Design review of a minibinder against a DUF3047 family protein

The starting design was a 92-residue minibinder for which the model found no reliable placement on its target, a DUF3047 family protein from Pseudomonadota. The target sequence may represent a single domain.

Target: MLAFSSMAPASLAAQGAPAPATAPAVDYASLADLVVQSPLIIDATIRSAAKIKGDEAAGLAPGHTRFYVEADVGTLVRGTSAIPQRVGWVVDAAPDWRGRAPNLKKRRVLAFARPVAGRPDQVQLVTPGAQRDWSPATDSLARRIAKEASAPDAPPIITDIRSAFHVPGALPGEGETQIFLVTEDNRPAALSILRRPGEQPRWSVALTEIIDDAAAAPGRDTLLWYRLACALPPTLPERATASLEPDDSAQAQADYRYVIEQLGPCRNGTNTTSISGDAARG

Starting design: MERLMKLLEKAMDGDYSKEEKKAALRWVIRKLKKYFGDGGDDVKELFDDIEDAFDTASDDDLEELFEMFKKLLKELEKMEKDDDDDDDDDDD

Backbone model:
């Protein structure tokens, strides 16, 4: 019996990949917030940036500077081919490390925007600072999220929890919880949590009426994960368990808590104040 | 069975969309298929036929299906709760 060990270069490549060194990880949820709001996502290089002062800078966050920029369009991550080679937009920029207005000229950025009616050479950012420095990682992630969001099977927006039910199984410690979710477009969505003695709970998401026993929990940093982790409340609302016997209600709540723990936080260590400041717009 | 009946009652009384009502019925059907196990092939085939009809079901059709499944669950629960102990006592 001969062992073939000489043809395994894939395992060496996988183990030789360097750990992410000092570059900050791209936060999926923050980028997904921008992508899902943006009919236009433009890879562009800023060629001019003019400060906007006075009454036209009303509503500006402290220390921020409002600019009108003009940029050369490189590629469209999302949008129609009708966008001209040069476009302009207004952006509110945070101060640099010295507390001064940053130099935007020559920066390659992703701009997250809507078209402006009657102004084909202008776009409007979806939030005042909806611009990110371009990098291969940010560009790749934005394109992946845009593709996921455009797919026919893209997960729906979760808006609420309707109800939770628990049914014990035949053996002690067996049981199943089903949690019906409310979606913005009324498509069905449910969490299913299965417990067996001596095993970790298994859970999955059903996005159709068909229950798939082979379904798995969503991986982190996927659009389905984002729709759940960033929308689900930390605990079941009381109305969701109101019709359950106390033992069933307690078990449904425990199963939901397990799902929330497995999803993890929506944002990687980011509190709501640092990102919410950029989202504010007058 | 009682818990499944409560699911159906809540789905009919709540603000569930038509698609959410269909999902609740499919969940009940899945549990019933599992309850019947290997020995219920005719019943499972009936459930498959019912599920195939969901795409064209009216609101009235769904209401009738809910009532039918409530009756079925009630009969199954009655069969599970009431028997056996009296039969064992009459064993001599």
């Amino acid at each position: 019996m001969l062992a073939f060990s000489s043809m395994a270069p894939a395992s060496l490549a996988a183990q030789g990949a360097p750990a992410p060194a000092t570059a900050p990880a791209v936060d999926y949820a923050s980028l997904a917030d921008l992508v899902v709001q943006s009919p236009l996502i433009i890879d562009a290089t800023i060629r001019s940036a003019a400060k906007i002062k006075g009454d036209e800078a009303a509503g500006l966050a402290p220390g921020h500077t409002r600019f009108y920029v003009e940029a050369d369009v490189g590629t469209l991550v999302r949008g129609t081919s009708a966008i001209p080679q040069r476009v302009g937009w207004v952006v509110d920029a945070a101060p640099d490390w010295r507390g001064r207005a940053p130099n935007l000229k020559k920066r390659r950025v992703l701009a997250f925007a809507r078209p402006v009616a009657g102004r084909p050479d202008q776009v409007q950012l979806v939030t005042p600072g909806a611009q990110r420095d371009w990098s291969p990682a940010t560009d790749s992630l934005a394109r992946r999220i845009a593709k996921e969001a455009s797919a026919p099977d893209a997960p729906p927006i979760i808006t609420d929890i309707r109800s939770a039910f628990h049914v014990p199984g035949a053996l002690p410690g067996e049981g199943e919880t089903q949690i019906f979710l409310v979606t913005e477009d009324n498509r069905p969505a449910a969490l299913s949590i299965l417990r067996r003695p001596g095993e970790q709970p298994r859970w999955s998401v059903a996005l159709t009426e068909i229950i798939d026993d082979a379904a798995a929990a969503p991986g982190r940093d996927t659009l389905l994960w984002y729709r759940l982790a960033c929308a689900l409340p930390p605990t079941l609302p009381e109305r969701a368990t109101a019709s359950l016997e106390p033992d069933d209600s307690a078990q449904a709540q425990a199963d939901y808590r397990y799902v929330i723990e497995q999803l993890g936080p929506c944002r990687n260590g980011t509190n709501t104040t640092s990102i919410s400041g950029d989202a504010a717009r007058g | 069975m009682e818990r499944l009946m409560k699911l159906l009652e809540k789905a009919m009384d709540g603000d569930y969309s038509k698609e959410e009502k269909k999902a609740a019925l499919r969940w009940v059907i899945r549990k019933l298929k599992k309850y019947f196990g290997d020995g219920g092939d005719d019943v499972k085939e009936l459930f498959d036929d019912i599920e195939d009809a969901f795409d064209t079901a009216s609101d009235d059709d769904l209401e009738e299906l809910f009532e039918m499944f409530k009756k079925l669950l009630k009969e199954l629960e009655k069969m599970e709760k009431d028997d056996d102990d009296d039969d064992d006592d009459d064993d001599d």

All structures and binding effects described here were computed, and none was measured. Each variant was built on the best design at that point, called the parent sequence, and compared with it.

Variant 1. The substitutions were Y to W at position 16, in a binder loop, and W to F at position 27, in helix 2. Neither original residue had contacts that could be assigned. The double mutant looked like an improvement in predicted binding and became the parent sequence. W16 lay against target R162, S163 and F180, and F27 against V167, E176 and Q178. The two aromatic groups probably anchored the binder on the target's strands, though their contributions were not separated.

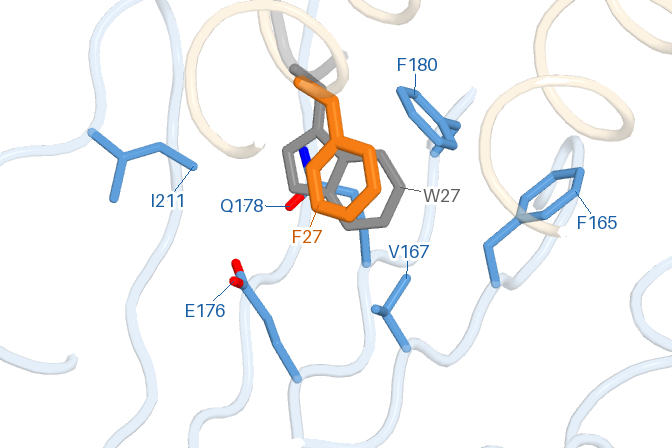
W to F at position 27 near target V167, E176 and Q178, with the old side chain gray, the new one orange and target residues blue. Each close-up shows one of several predicted models, with close polar atoms joined by dashes; the discussion ignores those that don't recur across predictions.

Variant 2. A to L at position 24 replaced a helix 2 residue that grazed target F180. The computed verdict was reduced binding, and A24 stayed. The variant had no dependable pose, suggesting that leucine was too large for the space between helix and target.

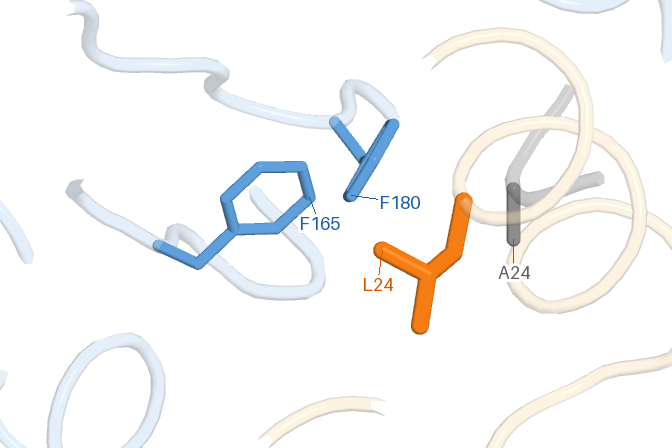
A to L at position 24, beside target F165 and F180.

Variant 3. W to S at position 16 removed the ring lying against target R162, S163 and F180. Predicted affinity worsened sharply, and W16 was kept. The binder no longer docked convincingly, probably because a small polar serine could not cover the surface that the indole had buried.

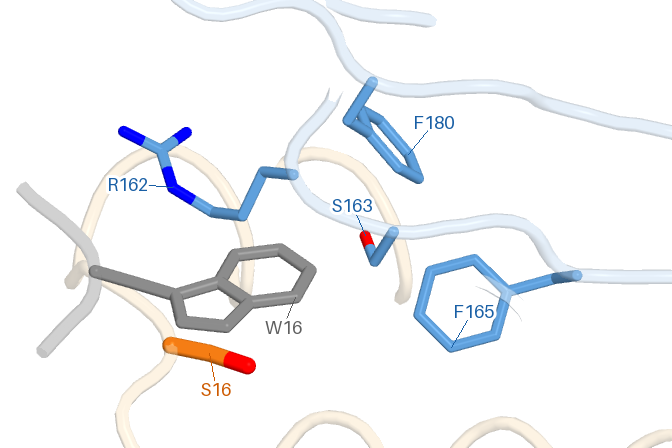
W to S at position 16, with target R162, S163, F165 and F180.

Variant 4. This combined R to S at position 3, W to L at position 16 and K to R at position 31. R3, in helix 1, had touched target V167 and P168 and formed a salt bridge with D248. W16 had covered R162, S163 and F180, and K31, in helix 2, had paired with E176. With these in place, the modelled binder fell far short of the parent sequence and was dropped. No reliable pose remained. Losing both the arginine's charge and the tryptophan's ring was a plausible cause, but no single substitution could be blamed.

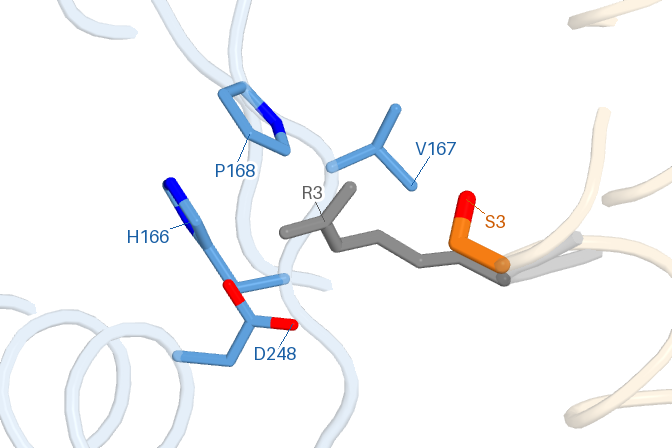
R to S at position 3, laid onto the earlier design's pose near target V167, P168 and D248.

Variant 5. The change modelled was L to S at position 4, where the helix 1 leucine only brushed target V167. It appeared to impair predicted binding severely, so L4 stayed. The pose became uncertain, which so light a contact did not explain. The leucine may also have supported the binder's own fold.

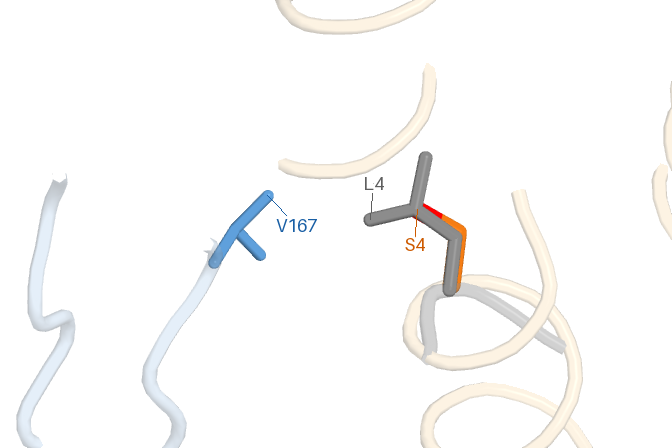
L to S at position 4, laid onto the earlier design's pose beside target V167.

Variant 6. R to Y at position 30 replaced a helix 2 arginine that formed a salt bridge with target E176 and rested against I211. As a result, predicted affinity decreased, and R30 was retained. The tyrosine instead touched and hydrogen-bonded to target D213. A neutral ring probably suited this acidic patch less well than a flexible, positive side chain.

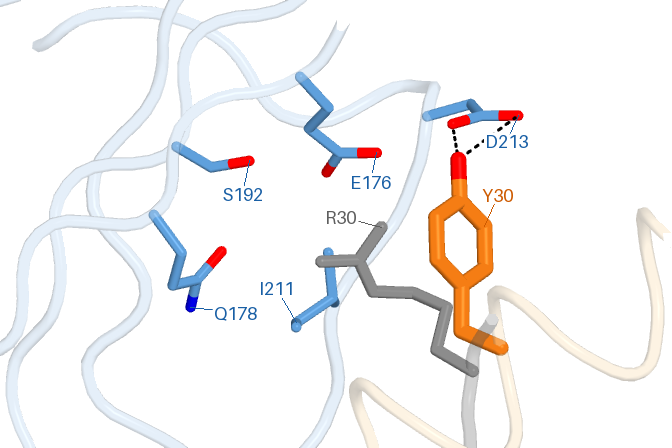
R to Y at position 30, among target E176, I211 and D213.

Variant 7. K to E at position 10 reversed the charge of a helix 1 residue that hydrogen-bonded to target S163 and S243. The mutant looked like a step forward in the prediction and became the parent sequence. E10 bonded to both serines and added contact with F165. Serine hydroxyls can partner either charge, so the gain may have come from a closer fit or more favorable local electrostatics.

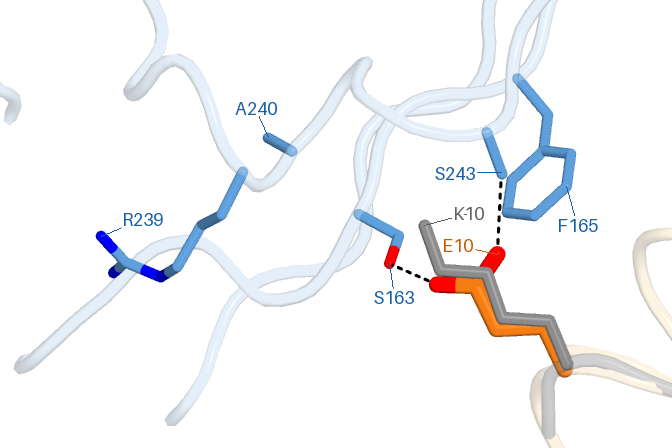
K to E at position 10, with target S163, F165 and S243.

Variant 8. E to W at position 20 replaced a helix 2 glutamate paired with target R162. The predicted verdict was greatly reduced binding, and E20 stayed. The tryptophan reached target F180, L181 and P188, and binder A23 picked up E209. These added contacts apparently could not make up for the lost salt bridge.

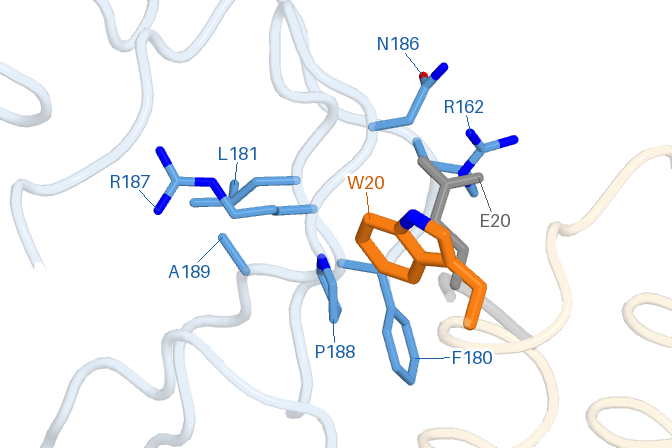
E to W at position 20, near target R162, F180, L181 and P188.

Variant 9. The substitutions were L to Y at position 7, E to R at position 10 and E to S at position 20. L7, in helix 1, had rested on target F165 and F180, E10 had engaged S163, S243 and F165, and E20 had paired with R162. Computed affinity worsened greatly, and the set was discarded. The model could not settle on a pose. Losing the R162 salt bridge again was a likely contributor, although the individual effects were unresolved.

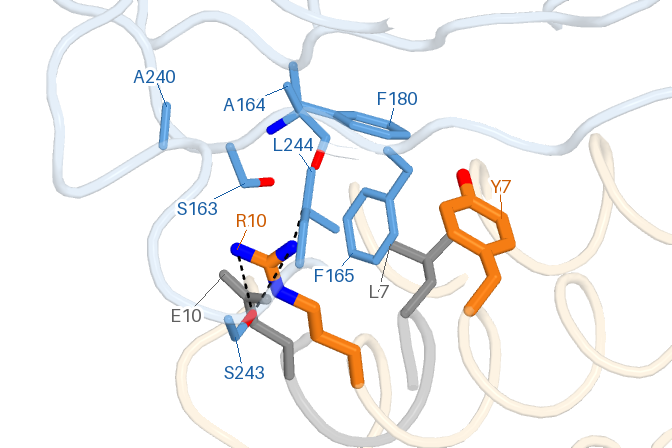
E to R at position 10 and L to Y at position 7, near target S163, F165, F180 and S243.

Variant 10. L to S at position 4 was paired with D to E at position 15. L4 had skimmed target V167, and the backbone of loop residue D15 had hydrogen-bonded to R162. With both in place, the binder was predicted to underperform the parent sequence, and neither was kept. S4 made no persistent contact, E15 only grazed R162, and binder R3 lost its close contact with D248, while A23 gained E209. Given variant 5, the serine was the likelier liability.

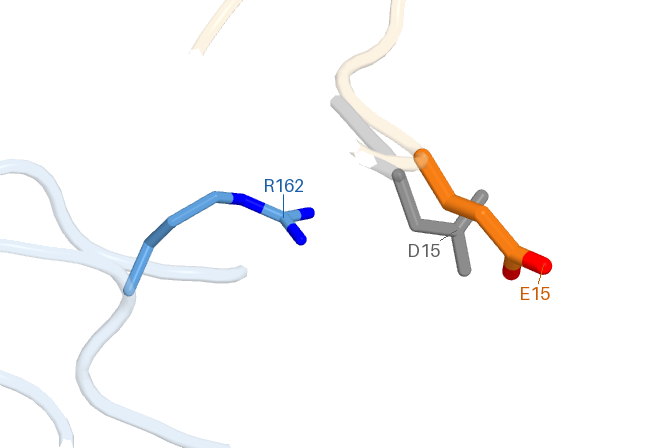
D to E at position 15, beside target R162.

Variant 11. The model here carried L to Y at position 7 and A to M at position 23. L7 had contacted target F165 and F180, and A23, in helix 2, only F180. The pair appeared to enhance predicted binding, and both entered the parent sequence. Y7 met F165, H166 and L244 and hydrogen-bonded to the H166 backbone. M23 extended from F180 to P188, A189, A190 and E209, plausibly filling a largely nonpolar hollow. Binder W16 and A24 also reached F165, and R26 bonded to the E209 backbone, while R3 loosened against D248 and E10 left F165. Neither substitution could take sole credit, but tyrosine, also present in variant 9, was evidently acceptable in this setting.

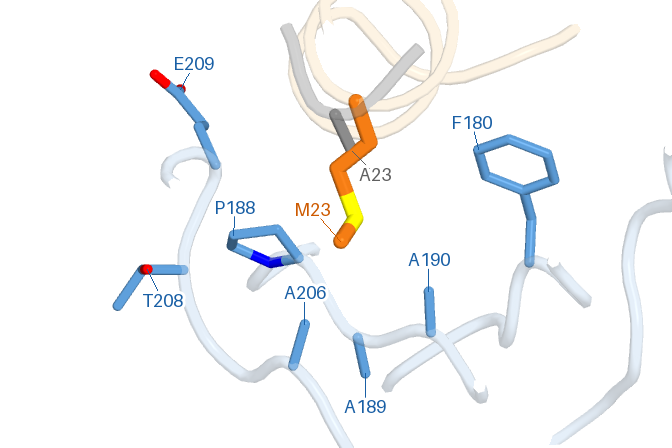
A to M at position 23, with target F180, P188, A189, A190 and E209.

Variant 12. R to S at position 3 was tried alone. The arginine had touched target V167 and P168 and formed a salt bridge with D248. Predicted affinity decreased steeply, and R3 was kept. The serine still contacted V167 and hydrogen-bonded to D248, but binder Y7 lost H166 and L244. New contacts from binder L4, Y7 and E20 to V167, F180 and P188, respectively, did not compensate. The charge pair probably helped hold helix 1 in position.

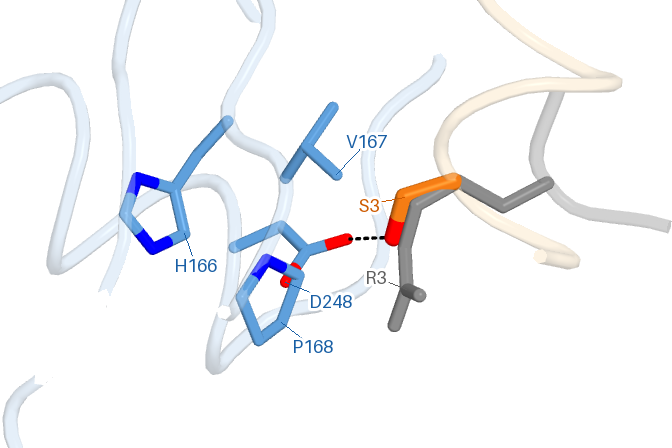
R to S at position 3, near target V167, P168 and D248.

Variant 13. This combined S to T at position 17, E to G at position 19 and R to M at position 26. Loop residue S17 had lightly touched target R162 and N186. In helix 2, E19 had leaned on P188, and R26 had contacted I210 and bonded to the E209 backbone. The triple mutant looked like an improvement in computed binding and became the parent sequence. T17 settled against N186, while G19 and M26 only skimmed P188 and E209. In helix 1, R3 moved from V167 and P168 to E245, L4 gained F165 and V167, and Y7 lost its H166 hydrogen bond. The local contacts did not explain the gain, which may have reflected a reseating of the binder.

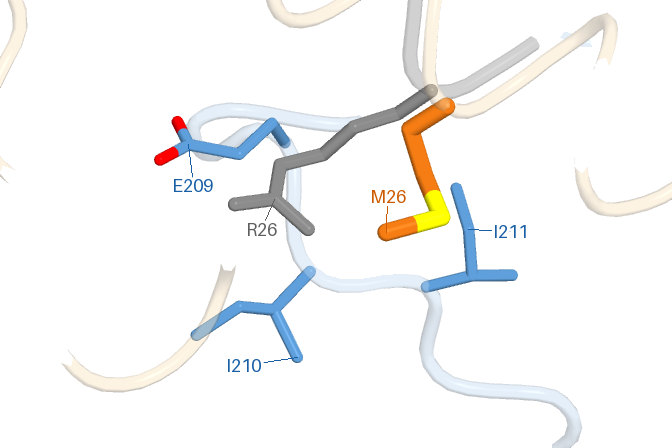
R to M at position 26, beside target E209, I210 and I211.

Variant 14. The substitutions were R to Q at position 3 and F to Y at position 27. R3 had touched target E245 and paired with D248, and F27 had lain across F165, V167, E176 and Q178. The modelled verdict was reduced binding, so both were rejected. Q3 kept E245 but lost the salt bridge, and Y27 exchanged V167 for I211. Binder T17, R30 and K31 also lost contact with N186, I211 and V167, respectively. The missing charge fitted the pattern of variant 12, though the added hydroxyl may also have contributed.

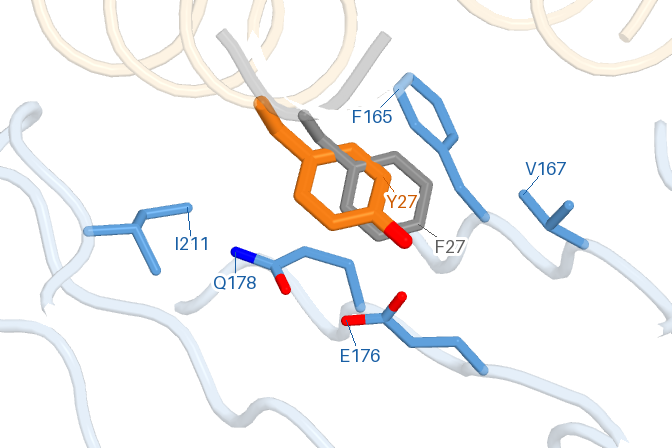
F to Y at position 27, among target F165, V167, E176, Q178 and I211.

Variant 15. D to E at position 15 was combined with R to K at position 30. D15 had made marginal contact with target R162, and R30 had rested against I211. Predicted affinity was roughly maintained, and the parent sequence stood. E15 stayed marginal, K30 kept I211 and formed a salt bridge with D213, and binder K31 drew closer to E176. Both substitutions preserved charge, which probably explained the tolerance.

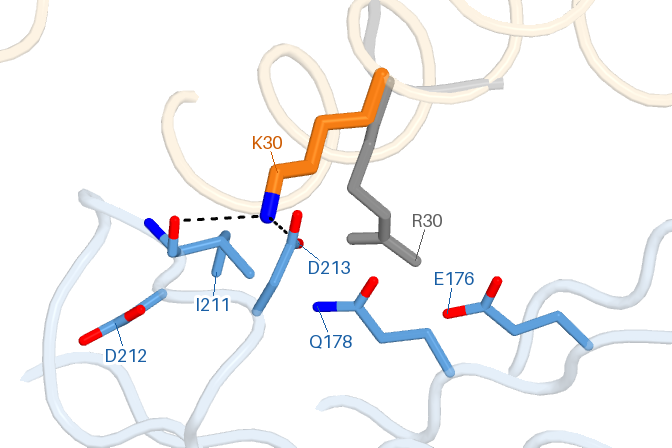
R to K at position 30, near target E176, I211 and D213.

The best design overall was variant 13, which carried Y7, E10, W16, T17, G19, M23, M26 and F27 as its changes from the start. It had a confidently modelled interface and far better predicted binding than the starting design.

Final design: MERLMKYLEEAMDGDWTKGEKKMALMFVIRKLKKYFGDGGDDVKELFDDIEDAFDTASDDDLEELFEMFKKLLKELEKMEKDDDDDDDDDDD

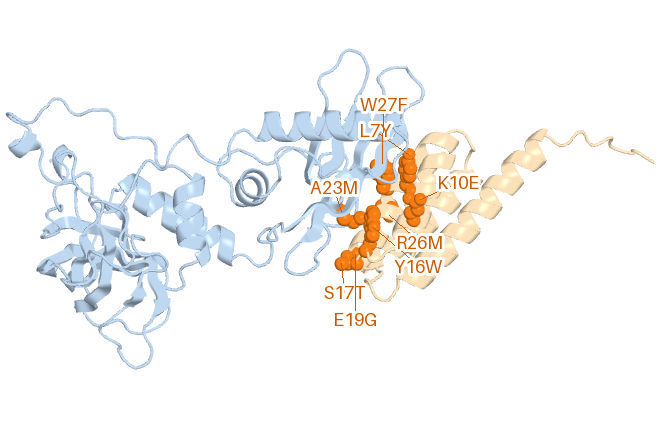
The whole final complex, with the target pale blue, the binder pale orange and side chains that differ from the start as orange spheres.

The predictions favored a binder that covered the target's strand surface around F165, V167 and F180 with hydrophobic and aromatic side chains. Binder W16 and L4 had direct support from single substitutions, and position 24 preferred a small alanine. Y7 against target F165 and L244, F27 over V167 and Q178, and the long, flexible M23 between F180 and A190 completed this core, although each arrived alongside another change.

Around the core, the predictions favored complementary polar partners: binder R3 for target D248, E20 for R162, and E10 for S243. Binder K22 and K31 also paired with target E209 and E176 in the final model, and position 30 appeared to accept either arginine or lysine. The changes to avoid were serine at positions 3, 4 or 16, added bulk at position 24, and aromatic rings in place of the charges at positions 20 and 30.